# A helical minibinder for an ESX-1 secretion-associated protein

A tryptophan stood out on the helical surface of the target, an ESX-1 secretion-associated protein from Pseudonocardiaceae. The starting design, a 73-residue minibinder, set its first and third helices against this ring and the leucine-rich surface beyond it. Every structure and binding outcome here came from prediction, and none from measurement.

Target sequence: MAPTKIHMAPARTDQAGADLAALVEQAQKTTAALFGSTDIAAAGNSGWLSATALTTCGQKWHDHLKSLENTTSALAWSVRKAARLYNTADQEAQRRLQEVLENMTRQ

Starting binder sequence: MSKEEEMKKIIKKILKAVKKTYEKVMGGDDDIEKAFKEFEEAVDDEDELFDATDKFLKKVLEKIKKAIKEKNQ

Computed backbone of the complex, before any changes:
């Protein structure tokens, strides 16, 4: 049975969360670029570049990417919050963090 | 470079980053490695890919939640 506890110093945990958040932000920009000539569509006209004109295979992918990016961003935030709670060693703050994580795994 | 390949790249990049973050915070974990391998093997069918991606993220979240709970003792 391997130990399953958090082993790293709070600053290193915080940096890991920050790095993940930055990567997700770049992924969100790349996703927007892939699906979002929405600025061009808004500037031209609302109508002929509707969802059916962009890409017929992309709707499921766009929705999945947005969901993944949002969930991963929330994970990055939770990792950084955990790092702060470990630094302060506050029992009440740890209890609150646990509630947030349970809500994430519930849905 | 097809749009589908670019989207798969984004998913893979995110999941690799999540796995790397887990390793930094929690250390190596055989269950996480298995779930990531299932994701890598699921690239041929988009529904299977989406399901494997969600399964991997859920497992990471559950493991982190469990580790934080055990630290409270």
């Amino acid at each position: 049975m391997a130990p399953t506890k958090i082993h790293m110093a709070p600053a290193r945990t915080d940096q890991a969360g920050a790095d993940l958040a930055a990567l997700v932000e770049q992924a969100q920009k790349t996703t927007a670029a892939l699906f979002g000539s929405t600025d061009i569509a808004a500037a031209g006209n609302s109508g002929w570049l509707s969802a059916t004109a962009l890409t017929t295979c992309g709707q499921k992918w766009h929705d999945h990417l947005k969901s993944l990016e949002n969930t991963t961003s929330a994970l990055a935030w939770s990792v950084r919050k955990a790092a702060r709670l470990y630094n302060t060693a506050d029992q009440e703050a740890q209890r609150r963090l646990q509630e947030v994580l349970e809500n994430m795994t519930r849905q | 470079m097809s749009k589908e390949e670019e989207m798969k790249k984004i998913i893979k990049k995110i999941l690799k980053a999540v796995k790397k973050t887990y390793e930094k915070v929690m250390g190596g974990d055989d269950d996480i490695e298995k779930a990531f391998k299932e994701f890598e093997e699921a690239v041929d069918d988009e529904d299977e890919l989406f399901d494997a991606t969600d399964k991997f993220l859920k497992k990471v979240l559950e493991k982190i939640k469990k580790a934080i709970k055990e630290k409270n003792q």

Each design made replacements in the binder and was compared with the incumbent, the best design up to that point.

## Leu15Phe + Glu70Met

Binder Leu15, in the first helix, grazed target Leu68, while Glu70, in the third, had no regular partner. Together the replacements weakened predicted binding. Phe15 rested against target Leu68 and Met70 found no partner, while binder Lys13 lost target Leu23 and binder Lys24 lost its salt bridge to target Asp19. Fitting in the ring may have disturbed the first helix, though neither replacement was tested alone.

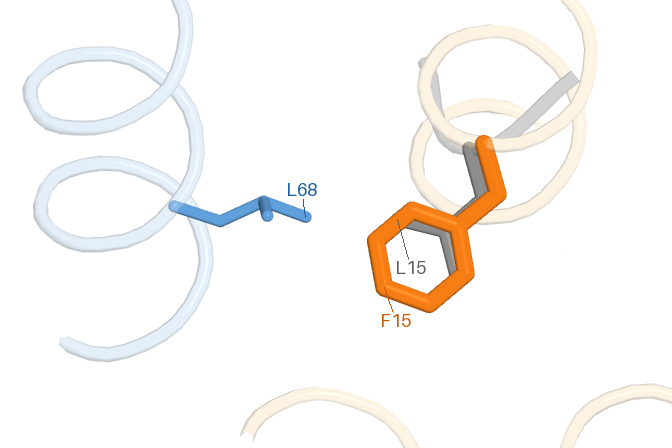
Leu15Phe beside target Leu68, with the old side chain in gray, the new one in orange and target residues in blue. In every panel, a dashed line is a polar contact in that particular model; the description keeps to bonds found in a majority of the models.

## Glu46Asp

In the third helix, binder Glu46 formed a salt bridge with target Lys60 and lay against target Trp61. The predicted consequence of shortening it was preserved binding. Asp46 gave up the bridge but hydrogen-bonded to the tryptophan, probably a roughly even exchange.

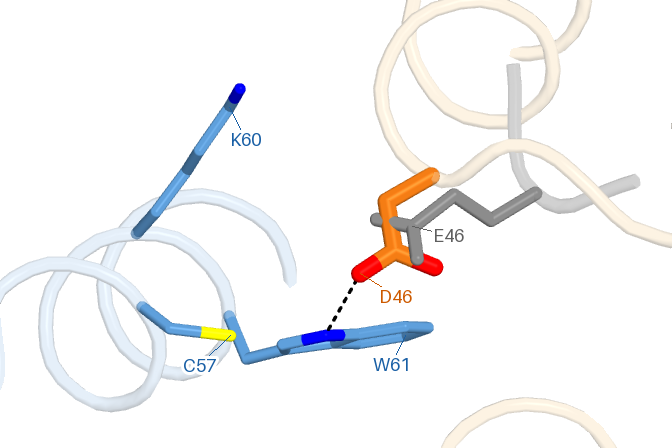
Glu46Asp with target Cys57, Lys60 and Trp61.

## Val18Phe + Ile64Val

Binder Val18, in the first helix, met target Leu20 and Leu75, and Ile64, in the third, brushed target Leu75 and Leu101. Modeling suggested that the pair greatly loosened binding. No reliable placement of the binder emerged. A phenyl ring may have been too bulky between the leucines, but Ile64Val could also have contributed.

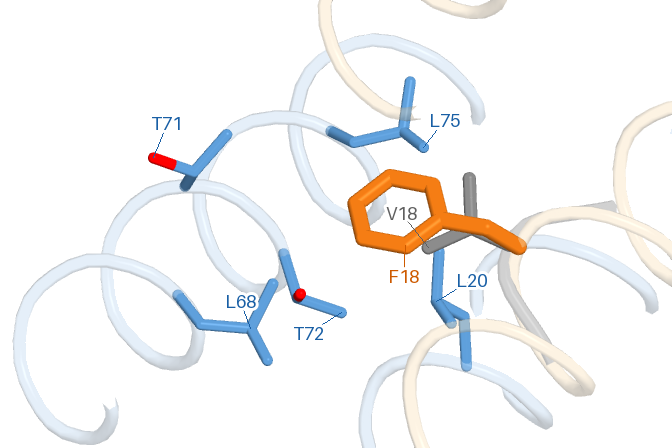
Val18Phe among target Leu20, Leu68, Thr71, Thr72 and Leu75.

## Lys24Tyr + Val25Thr

Late in the first helix, binder Lys24 touched target Ala16 and paired with Asp19, while binder Val25 touched target Thr13 and made a backbone hydrogen bond to His7. The computed verdict on this variant was neutral. Both polar links disappeared, but Tyr24 kept target Ala16, Thr25 met target Ile6 and Thr13, and binder Thr21 reached target Val79. The added packing plausibly made up the loss.

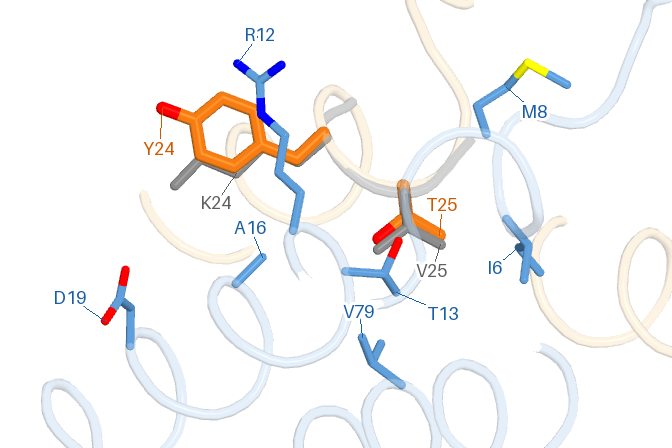
Lys24Tyr + Val25Thr near target Ile6, Thr13, Ala16 and Asp19.

## Ile68Val

Binder Ile68, late in the third helix, leaned on target Leu101. The change to valine brought a predicted improvement, and this design became the incumbent. Val68 touched both target Leu97 and Leu101. Being a methyl group smaller but still hydrophobic, it perhaps let the helices settle closer.

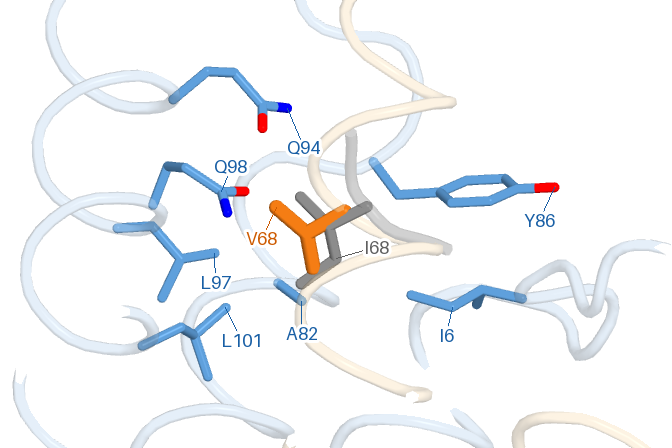
Ile68Val with target Ala82, Tyr86, Leu97 and Leu101.

## Asp54Met

Binder Asp54, midway along the third helix, made only glancing contact with target His64. With methionine there, predicted binding worsened sharply. Met54 merely skimmed target Ser67, and binder Ile64 gained contact with target Leu75. In this setting the long nonpolar side chain apparently found little to cover, although the contacts did not explain so large a drop.

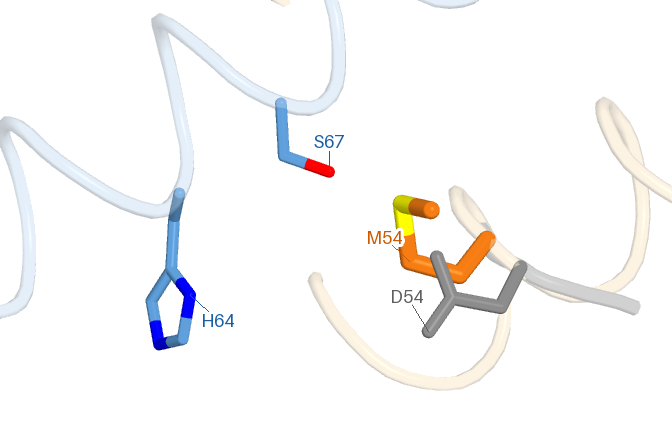
Asp54Met beside target His64 and Ser67.

## Asp31Gln + Lys58Gln

Binder Asp31, in the second helix, had no lasting target contact, and Lys58, in the third, touched the target's terminal Gln107. The two glutamines left predicted binding about as it was. Gln31 stayed clear and Gln58 brushed target Met104 and Thr105, suggesting that neither original charge mattered much.

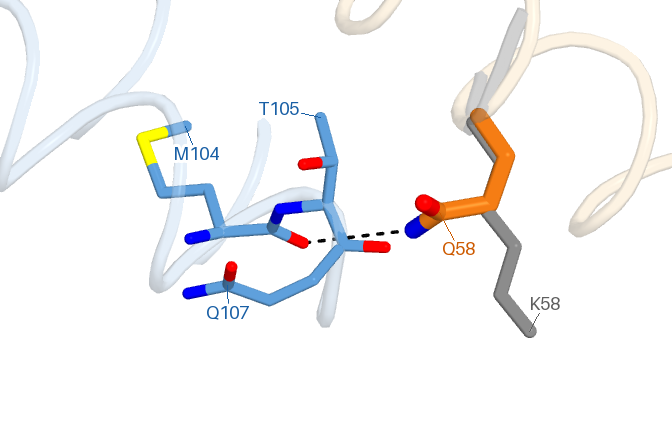
Lys58Gln near target Met104, Thr105 and Gln107.

## Lys13Met + Ala17Met

Binder Lys13 and Ala17, a turn apart in the first helix, both touched target Leu23. The computed consequence was essentially unchanged binding. Met17 spanned target Leu20 and Leu23, but Met13 hardly reached Leu23. Binder Ile11 lost target Trp61 and binder Val18 lost target Leu75, so packing seemed to move around more than to increase.

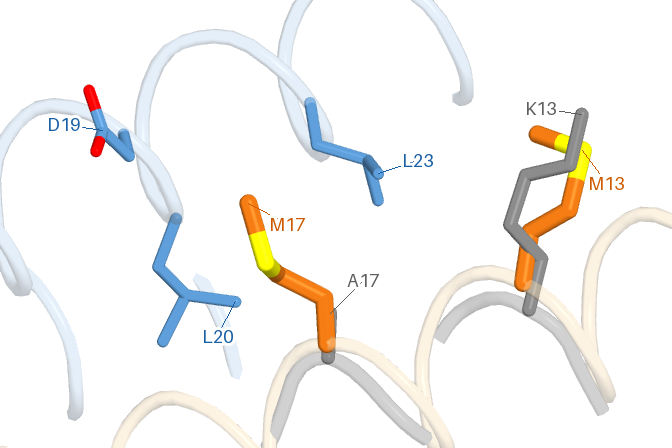
Lys13Met + Ala17Met with target Asp19, Leu20 and Leu23.

## Glu4Asp

Near the start of the first helix, binder Glu4 lay against target Trp61. The modeled complex suggested that aspartate made no real difference to binding. The shorter side chain scarcely reached the ring, so this contact was probably dispensable.

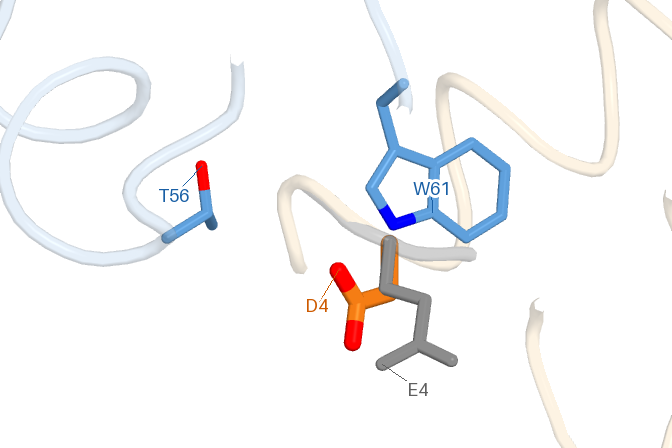
Glu4Asp near target Thr56 and Trp61.

## Ala67Leu + Lys71Leu

Near the end of the third helix, binder Ala67 grazed target Thr4 and Lys5, while binder Lys71 touched target Tyr86 and hydrogen-bonded to the backbone of Leu85. The pair was predicted to stabilize binding and joined Val68 in a new incumbent.

The binder shifted on the target. Both leucines met target Ala82 and Leu97, and Leu71 also reached target Leu85 and Tyr86. Binder Met26 gained target Leu101 and Met104, as binder residues 61, 62 and 65 lost contacts along that same target helix. Burying this hydrophobic patch probably outweighed the lost hydrogen bond, though the credit could not be divided between the leucines.

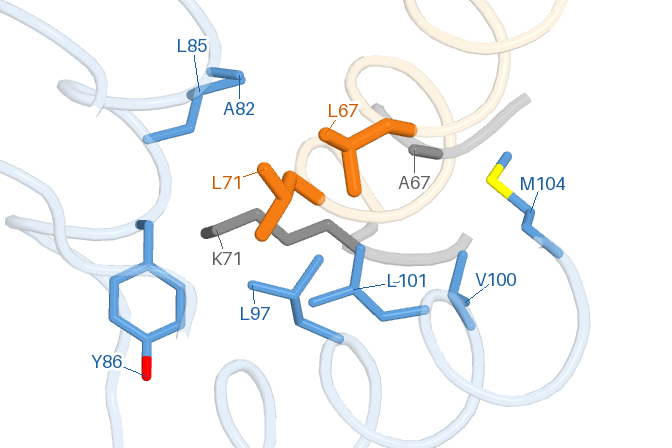
Ala67Leu + Lys71Leu with target Ala82, Leu85, Tyr86 and Leu97, the old binder overlaid on the new pose.

## Val18Ser

Binder Val18 still sat against target Leu20 and Leu75. Changing it to serine produced no appreciable change in predicted binding. Ser18 only brushed those leucines and target Thr72, while binder Val25 gained target Val79. The position seemed to tolerate lost bulk, consistent with crowding as the trouble in the phenylalanine design.

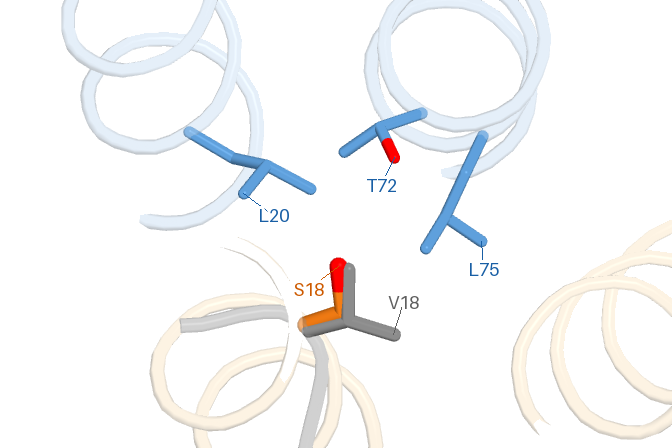
Val18Ser among target Leu20, Thr72 and Leu75.

## Asp47Glu + Leu49Ala

Early in the third helix, binder Asp47 formed a salt bridge with target Lys60, and binder Leu49 rested on target Trp61. With both replaced, predicted binding worsened. Neither new residue held a target contact, and binder Ile11 lost target Leu65. Glutamate kept the charge but evidently not the geometry, and alanine was too short to reach the ring. Either loss could have been responsible.

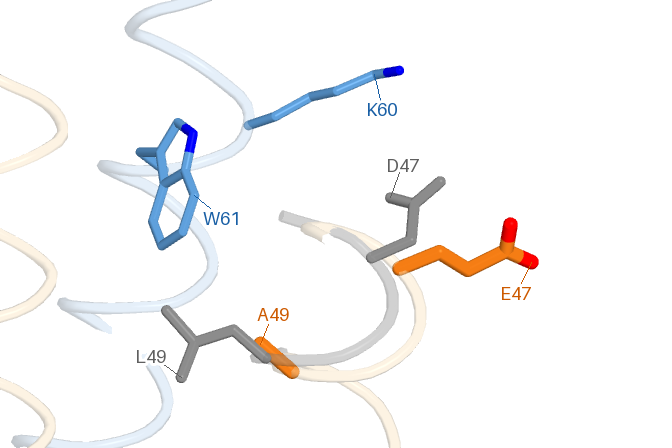
Asp47Glu + Leu49Ala beside target Lys60 and Trp61.

## Met7Ile

From the first helix, binder Met7 reached target Phe35, Trp61 and Leu65. Isoleucine weakened the predicted binding. Ile7 kept those partners and added target Leu34, but binder Ile11 lost target Leu65 and binder Asp54 lost a hydrogen bond to target His64. The stiffer, β-branched side chain may have fitted less well than flexible methionine and displaced its neighbors.

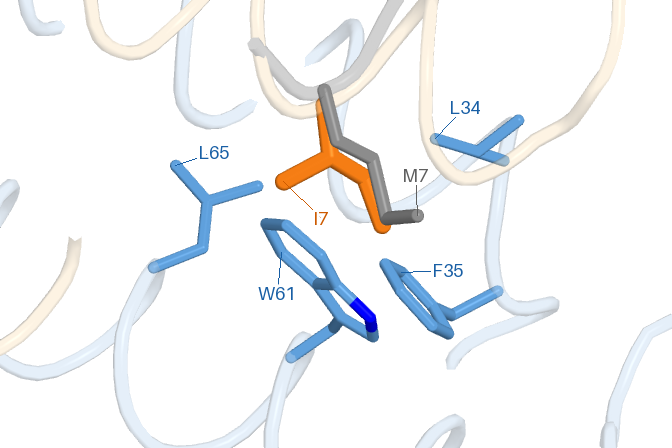
Met7Ile among target Leu34, Phe35, Trp61 and Leu65.

## Lys66Glu

Binder Lys66, in the third helix, lay against target Met104. Reversing its charge preserved binding in the prediction. Glu66 kept the contact, which presumably relied on the aliphatic stem common to both side chains.

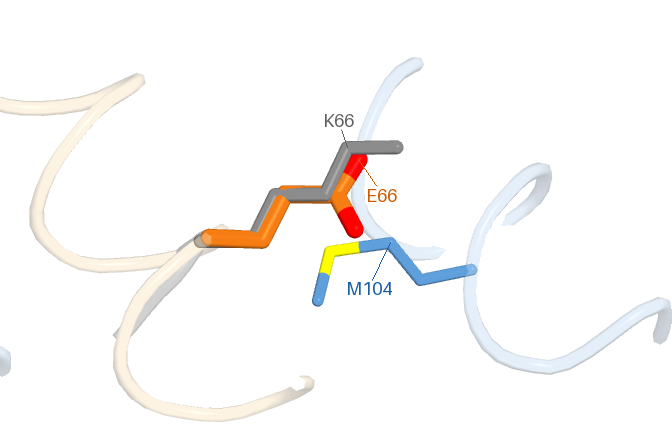
Lys66Glu beside target Met104.

## Ile14His + Leu49Gln

Binder Ile14, midway along the first helix, nestled among target Ala27, Leu68 and Thr72, while binder Leu49 touched target Trp61. The model suggested that these replacements loosened binding. His14 hydrogen-bonded to target Thr72 and met Leu23 and Leu68, but Gln49 barely reached the tryptophan, and binder Met26 and Thr53 lost contacts. One hydrogen bond probably could not repay putting polar groups at two hydrophobic sites.

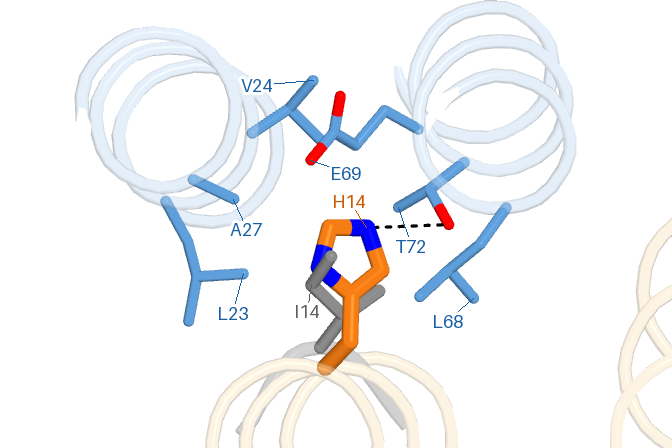
Ile14His with target Leu23, Ala27, Leu68 and Thr72.

## Leu71Val

Binder Leu71 touched target Ala82, Leu85, Tyr86 and Leu97. Valine was computed to destabilize binding. It kept the two target leucines but lost Ala82 and Tyr86, suggesting that this patch needed leucine's reach as well as its hydrophobicity.

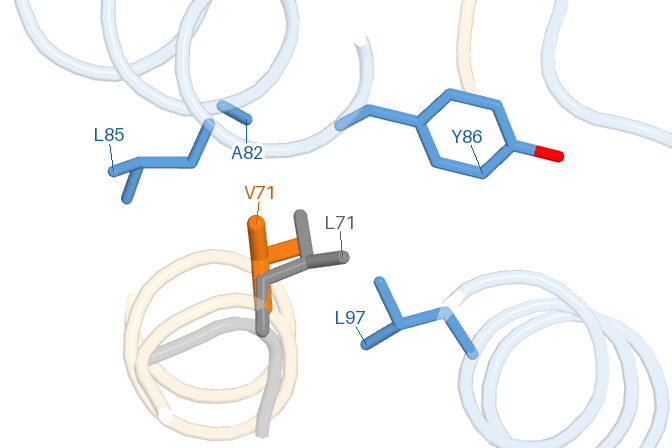
Leu71Val with target Ala82, Leu85, Tyr86 and Leu97.

## Glu6Gln

Binder Glu6, early in the first helix, leaned on target Leu34. Removing its charge made no clear change to expected binding. The similarly shaped Gln6 kept the contact, which probably never depended on charge.

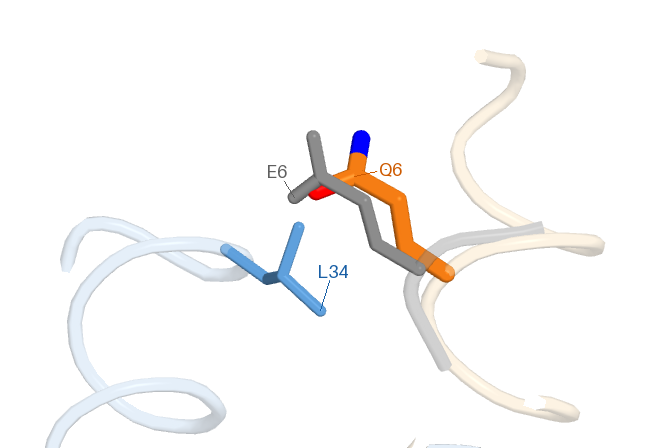
Glu6Gln beside target Leu34.

## Asp54Met + Leu57Val

In the incumbent's third helix, Asp54 hydrogen-bonded to target His64, and Leu57 met target Leu68 and Thr71. With both replaced, predicted binding held. Val57 kept its partners and Met54 lay along target Ser67, Leu68 and Thr71, although binder Ile11 and Leu49 lost target Trp61. Methionine had fared far worse alone in an earlier incumbent. Either the smaller neighbor or the intervening shift in pose may have given it a surface to rest on.

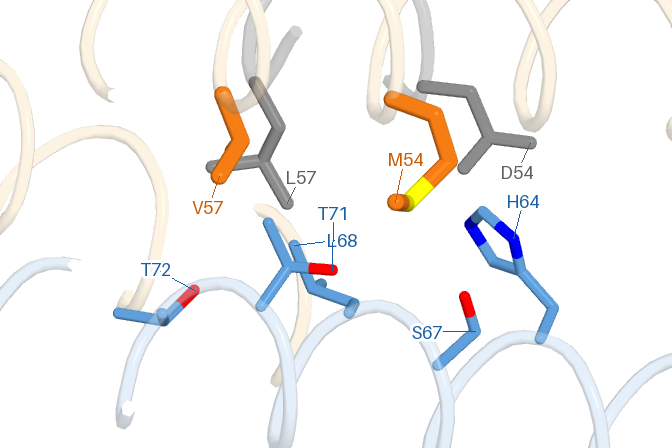
Asp54Met + Leu57Val with target His64, Ser67, Leu68 and Thr71.

## Val60Ile + Asn72Ser

In the third helix, binder Val60 touched target Leu75 and binder Asn72 touched target Leu85. These replacements left predicted binding about level. Ile60 retained its partner while Ser72 kept only a light touch, suggesting some latitude in size at both positions.

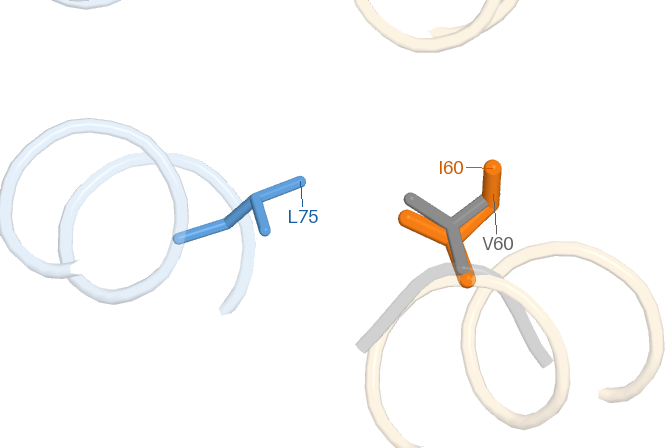
Val60Ile beside target Leu75.

## The best design

The best design carried Ala67Leu + Ile68Val + Lys71Leu. It was predicted to bind far better than the start, with a confidently modeled interface.

Final binder sequence: MSKEEEMKKIIKKILKAVKKTYEKVMGGDDDIEKAFKEFEEAVDDEDELFDATDKFLKKVLEKIKKLVKELNQ

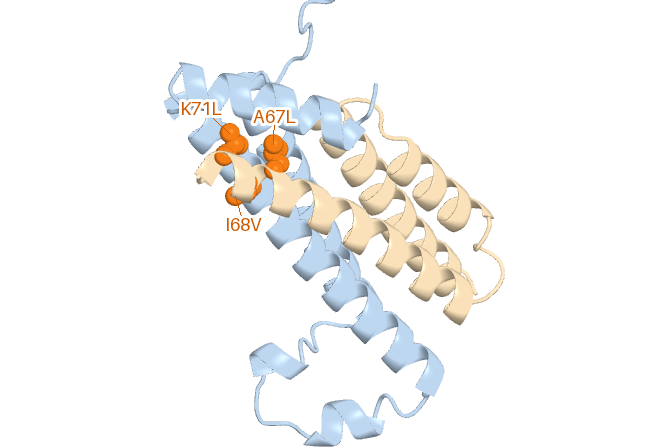
The final complex, with the target in pale blue, the binder in pale orange and side chains that differ from the start as orange spheres.

## What this target wanted

The predictions favored a hydrophobic end to the binder's third helix. Leucines at 67 and 71 covered the patch formed by target Ala82, Leu85, Tyr86 and Leu97, and valine was too short a substitute at 71. At binder position 68, valine was preferred to isoleucine, though only compared before the pose shifted.

Around target Trp61, they favored flexible methionine at binder position 7 and, on the evidence of paired replacements, leucine at 49 with Asp47 facing target Lys60. Between the two regions, binder Ile14 against target Leu68 appeared best left nonpolar, again judging from a pair. Binder positions 4, 6, 46 and 66 accepted other polar side chains without predicted gain.

The models argued against β-branching at binder position 7, against a small or polar residue at 49, and tentatively against aromatic bulk at 15 or 18. Methionine at 54 was tolerated only with Val57 in the shifted pose. Extra hydrophobic bulk was no general remedy, and the predicted gains came where side chains of suitable length met the nonpolar patch around target Leu97.